User: Which surface does my 81-residue minibinder cover on the DNA-binding transcriptional regulator AlpA from Micromonosporaceae?

Target: MAELPPPDELVGAQEIGKLLGTAKGRTKQLMASRTFPEPYVRLAGGGVWLKSEVMAWAAKHRRPRPGSDEDDQA

Starting binder: SNEPISEKEFKRKRPKARKLIKEIKKLAKEKGLEGSPIVPIDIVDEMQESVEGPPSSITSDDFKKAIPILELMLKAIKKQQ

This is the structural model for those sequences.
């Protein structure tokens, strides 16, 4: 029988906060964004997301450089 | 689908999901794996909330996906030393 991959691709809100580097309240705001990926499974009070989709979203919407508008004015 | 799980399907599948959740929590605690990448605590708690709540709180499609996720977690926990 082939070994199954571990479930570390499956993330909830706490794991998403760690991936995004944000506290719980900020994490909930980001997850409520219209662009945030839809959950793989919807659950009562939350859900399960795919880590790869969250990281792809973060790469597009969570630039690690603060003050990007000011940088553009230079 | 977007339809809530039927009461008949919920009653049929609920006992297996409850057993899986109990076993996951027990073994994850014994092995010190709570909150690790293979036992995301929010997922386990939210699955328990869905299982212990009314069938109107979860769709049939979501419940069908939930059980293999619980089985995957349990298998991953059992493989840890």
């Amino acid at each position: 029988m082939a070994e199954l991959p571990p479930p570390d691709e499956l993330v909830g809100a706490q794991e998403i906060g760690k991936l995004l580097g944000t506290a719980k309240g900020r994490t909930k705001q980001l997850m409520a964004s219209r662009t945030f990926p839809e959950p793989y499974v919807r659950l009562a009070g939350g859900g399960v997301w795919l880590k790869s989709e969250v990281m792809a979203w973060a790469a597009k919407h969570r630039r690690p450089r603060p003050g990007s508008d000011e940088d553009d004015q230079a | 689908s977007n339809e809530p799980i039927s009461e008949k399907e919920f009653k049929r599948k609920r006992p297996k999901a409850r057993k899986l959740i109990k076993e996951i929590k027990k073994l994850a605690k014994e092995k010190g794996l709570e909150g690790s990448p293979i036992v995301p605590i929010d997922i386990v708690d939210e699955m328990q909330e869905s299982v212990e709540g009314p069938p109107s709180s979860i769709t049939s499609d979501d419940f069908k996906k939930a059980i293999p996720i619980l089985e995957l977690m349990l298998k991953a926990i059992k493989k840890q030393q």

Expert: It covers a largely nonpolar patch formed by the target's N-terminal stretch, including Leu4, Pro7 and Leu10, and the strands and turn from Tyr40 to Val48. The binder mainly uses helices 2 and 3. Every structure and binding outcome here is computed, not measured.

User: Tell me what F10M with L72N does to affinity.

Expert: The pair raises predicted affinity. In binder helix 3, Asn72 keeps leucine's contacts with target Leu4 and Pro7 and adds a hydrogen bond to the backbone of target Pro5. Binder position 10, in helix 1, makes no lasting contact either way. The new bond is a plausible cause, though the mutations are not separated. Both carry forward in the best design so far.

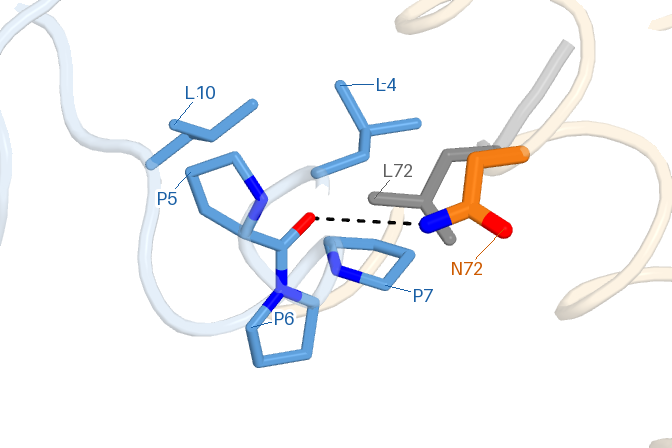
L72N beside target Leu4, Pro5, Pro6, Pro7 and Leu10, with the old side chain gray, the new one orange and target residues blue. In every panel, a dashed line is a polar contact in that particular model; the text counts only contacts that most of the models share.

User: Does adding S50I reduce affinity?

Expert: Yes, the prediction is lower. Ser50, in binder helix 2, hydrogen-bonds to the backbone of target Ala44, whereas isoleucine rests against target Leu43 and Ala44. Its rigid, branched shape may fit poorly beside this turn.

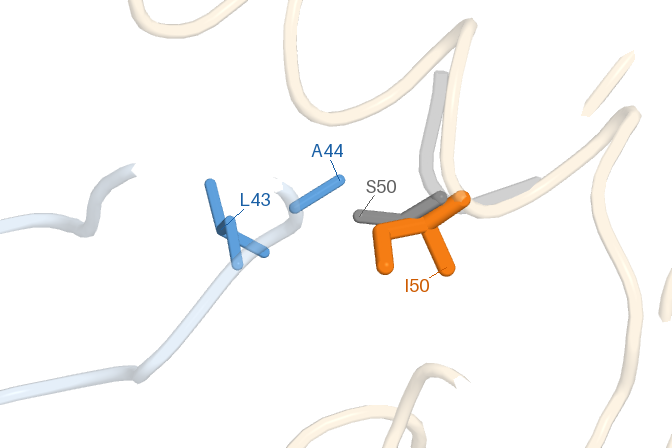
S50I beside target Leu43 and Ala44.

User: What verdict would you give D42P with N72L?

Expert: Unfavourable; predicted binding goes down. Binder Asp42 loses its hydrogen bond to the backbone of target Gln14, and binder Asn72 loses its bond to target Pro5. Proline could also disturb helix 2, so either mutation may be responsible.

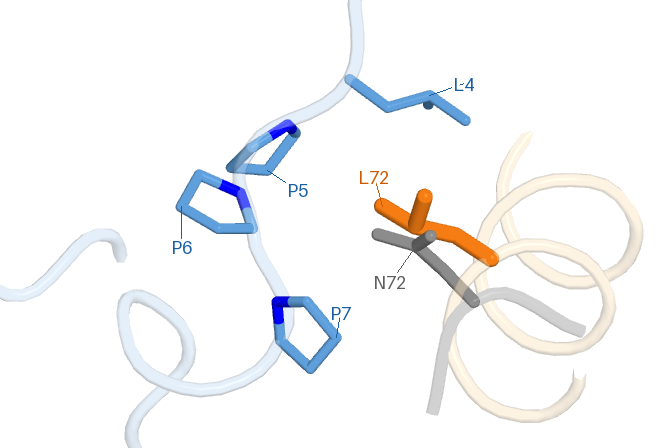
N72L beside target Leu4 through Pro7.

User: How does K8A change affinity?

Expert: It is predicted to stay about the same. Neither lysine nor alanine at this site in binder helix 1 steadily touches the target. The binder keeps Lys8.

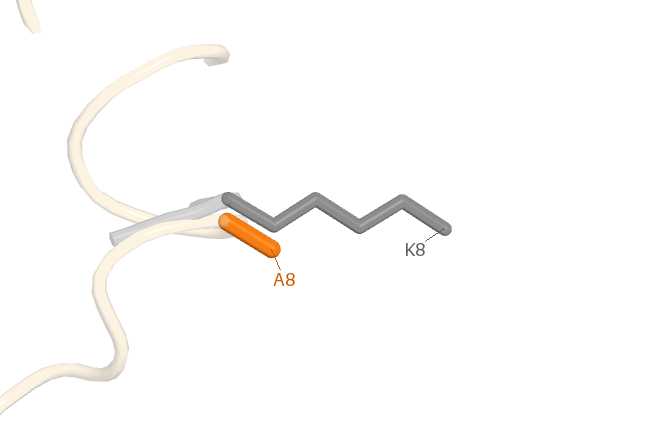
K8A, with no target residue near enough to draw.

User: Tell me what E49A with N72L does to affinity.

Expert: Together they lower computed affinity. In binder helix 2, Glu49 lies against target Ala44, which alanine hardly reaches. Binder Leu72 again cannot bond to target Pro5. That loss, shared by both designs containing N72L, suggests the bond matters, although E49A may contribute.

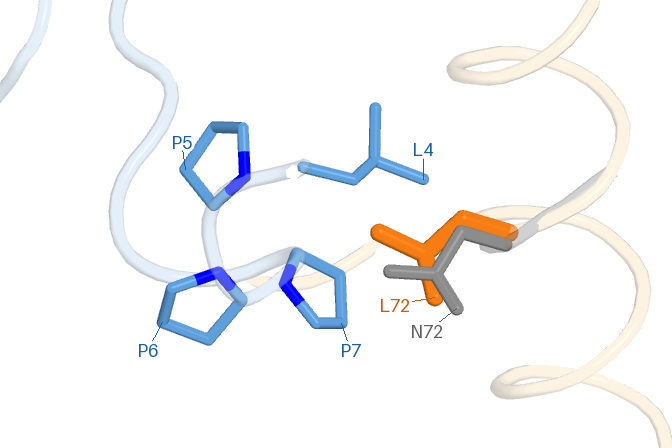
N72L near target Leu4, Pro5, Pro6 and Pro7.

User: Does S50M reduce affinity?

Expert: No, modelled affinity stays roughly as it is. Methionine gives up the hydrogen bond to target Ala44 and leans on target Leu43. The bond therefore seems replaceable, perhaps by a flexible chain that settles more easily than isoleucine. With no clear gain, binder Ser50 stays.

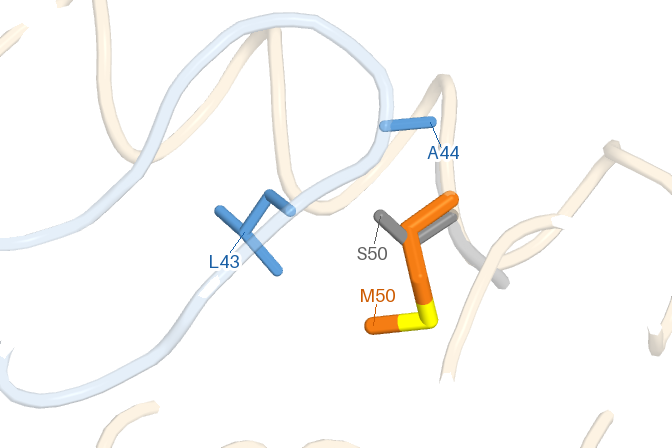
S50M beside target Leu43 and Ala44.

User: What is your verdict on M47E?

Expert: Strongly unfavourable; predicted binding falls sharply. Met47, in binder helix 2, sits against target Leu43. With glutamate, the binder cannot be reliably placed, so its contacts are unknown. The likely problem is the cost of pressing a charge against a nonpolar side chain.

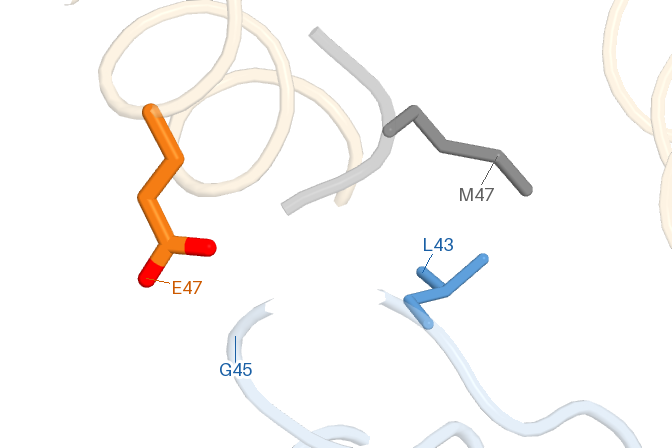
M47E laid onto the earlier design's pose, beside target Leu43 and Gly45.

User: How does I58T change affinity?

Expert: It is expected to lower it. Ile58, in a binder loop, grazes target Arg42 and Leu43, while threonine grazes only Arg42. Such light contacts explain little, but a smaller, more polar residue may weaken the nonpolar packing around target Leu43.

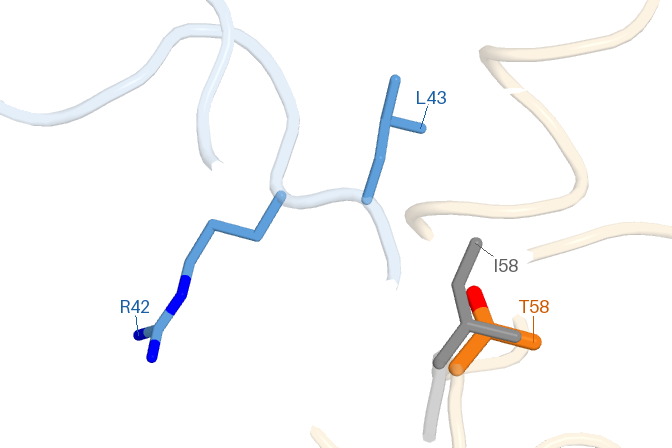
I58T beside target Arg42 and Leu43.

User: Tell me what D42N does to affinity.

Expert: It leaves predicted affinity about unchanged. Binder Asp42 bonds to the backbone of target Gln14 but sits near the like charge of target Glu15. Neutral asparagine hydrogen-bonds to both residues, while binder Asn72 loses contact with target Pro7. The apparently better local chemistry brings no net benefit, so the mutation is not kept.

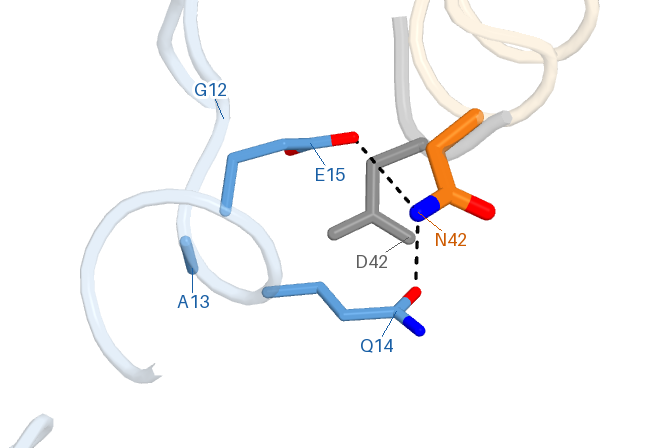
D42N beside target Gly12, Ala13, Gln14 and Glu15.

User: Does I69M reduce affinity?

Expert: Yes, it reduces computed affinity. Ile69, in binder helix 3, nestles against target Leu10 and Tyr40. Methionine touches both and reaches target Val41 too, so the contacts do not explain the drop. Isoleucine's firmer shape may simply fit better.

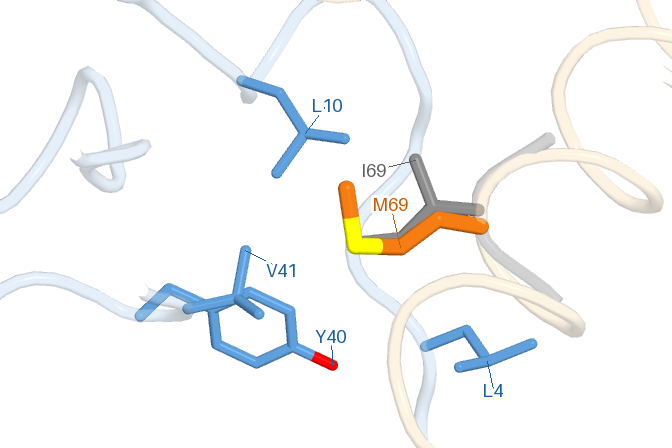
I69M among target Leu4, Leu10, Tyr40 and Val41.

User: What verdict would you give I58A with P68F?

Expert: Unfavourable; modelled binding goes down. Binder Ala58 loses isoleucine's light touch on target Arg42 and Leu43. In binder helix 3, Phe68 meets target Leu4, as proline does. The I58T result makes the loss of isoleucine a suspect, but phenylalanine's own effect cannot be separated.

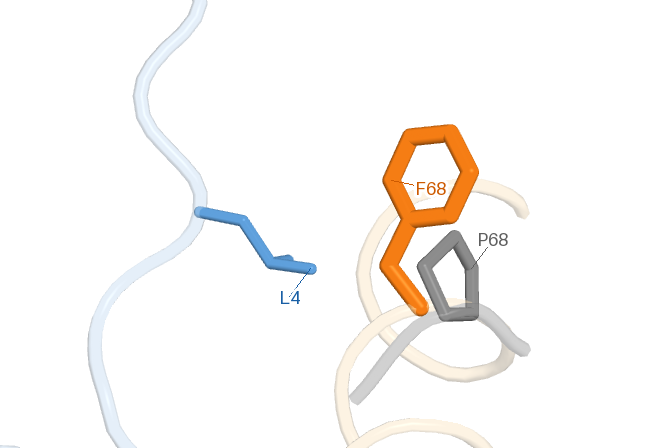
P68F beside target Leu4.

User: How does I58D change affinity?

Expert: It lowers predicted affinity greatly. Aspartate makes no stable target contact. Elsewhere, binder Asp62 loses its hydrogen bond to the backbone of target Arg42, and binder Asn72 loses contact with target Leu4. Binder Ile58 may thus support the surrounding interface in a way a charged residue cannot.

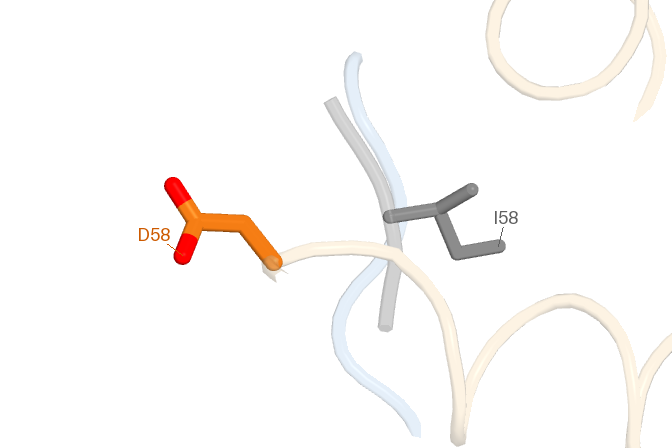
I58D, with the old binder laid onto the new pose and no target residue near enough to draw.

User: Tell me what N72Y does to affinity.

Expert: It lowers it in the prediction. Tyrosine spreads across target Leu4, Pro5, Pro6 and Pro7 but lacks asparagine's hydrogen bond to the Pro5 backbone. Wider coverage apparently does not make up for a well-placed polar contact.

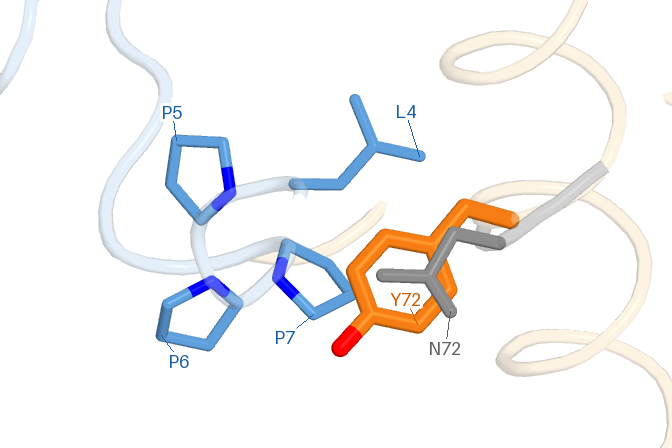
N72Y beside target Leu4 through Pro7.

User: Does E46L reduce affinity?

Expert: No, it raises predicted affinity. In binder helix 2, both glutamate and leucine lie against target Leu43, Gly45 and Gly46. These residues offer no positive charge to pair with, so leucine probably covers them without the cost of stripping water from a carboxylate. E46L joins the best design so far.

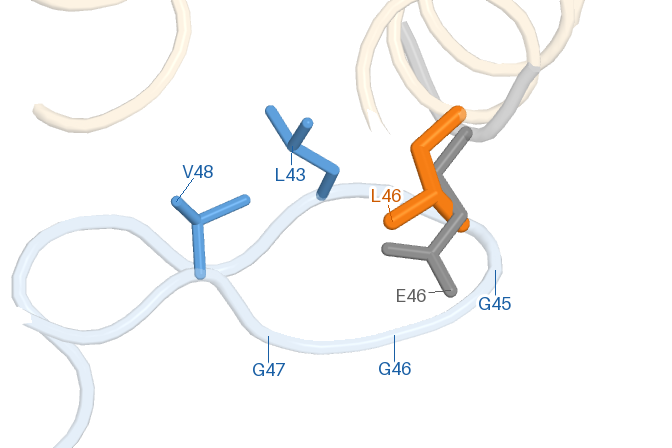
E46L beside target Leu43, Gly45, Gly46, Gly47 and Val48.

User: What is your verdict on M47G?

Expert: Unfavourable; computed binding goes down. Without a side chain, binder Gly47 scarcely reaches target Leu43, and glycine may also loosen helix 2. Together with M47E, this suggests the position needs nonpolar bulk.

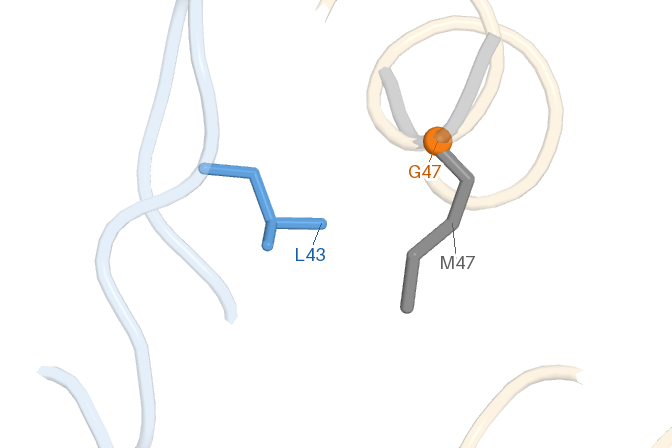
M47G beside target Leu43.

User: How does N72F change affinity?

Expert: It is expected to lower it. Like tyrosine, phenylalanine lies along target Leu4 through Pro7 and forfeits the backbone bond to Pro5. With or without a hydroxyl, a ring seems a poor substitute for the small amide.

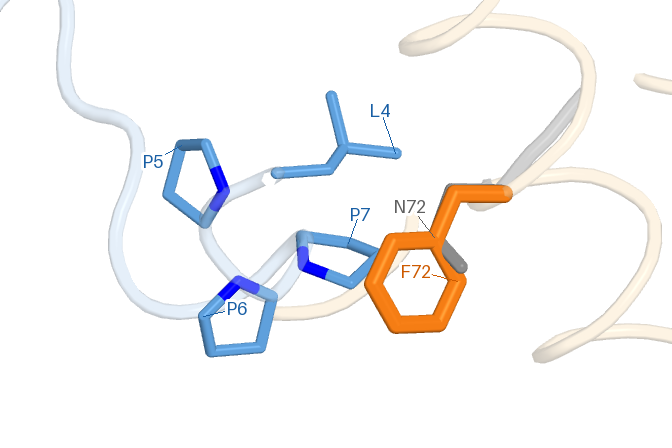
N72F beside target Leu4 through Pro7.

User: Tell me what P68L does to affinity.

Expert: It raises modelled affinity, and the mutation is kept. Leucine preserves proline's contact with target Leu4, and binder Ser57 now meets target Ala44. Leucine may fit that nonpolar partner better, or steady helix 3 by restoring the backbone NH that proline lacks.

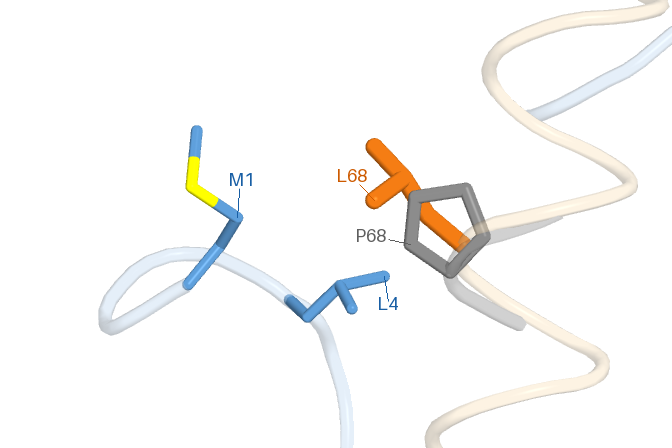
P68L beside target Met1 and Leu4.

User: Which design is best overall?

Expert: The one carrying F10M, E46L, P68L and L72N. It is predicted to bind far better than the start, and its interface is modelled with confidence.

Final binder: SNEPISEKEMKRKRPKARKLIKEIKKLAKEKGLEGSPIVPIDIVDLMQESVEGPPSSITSDDFKKAILILENMLKAIKKQQ

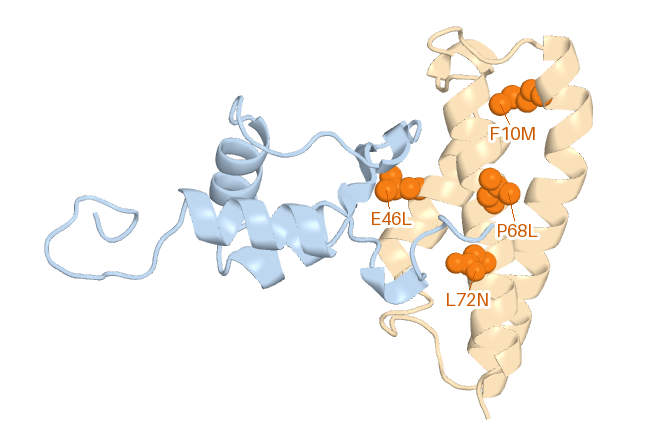
The final complex, with the target pale blue, the binder pale orange and the side chains changed by F10M, E46L, P68L and L72N as orange spheres.

User: What does this target want from a binder?

Expert: The predictions favor nonpolar coverage combined with hydrogen bonds to the target's backbone. Binder Leu46, Met47 and Ile58 surround target Leu43. Binder Ile43 and Ile69 cover target Leu10 and the neighbouring strands, and binder Leu68 meets target Leu4.

The backbone bonds run from binder Asn72, Lys65, Asp62 and Ser50 to target Pro5, Tyr40, Arg42 and Ala44, respectively. A small amide is favored at binder position 72, while position 50 tolerates methionine. The roles of binder Ile43, Asp62 and Lys65 rest on contacts alone.

On the binder, the predictions argue against negative charge at 46 and especially 47 or 58, smaller side chains at 47 or 58, aromatic rings at 72, isoleucine at 50 and methionine at 69. They favor matching the local shape and polarity over simply touching more of the target.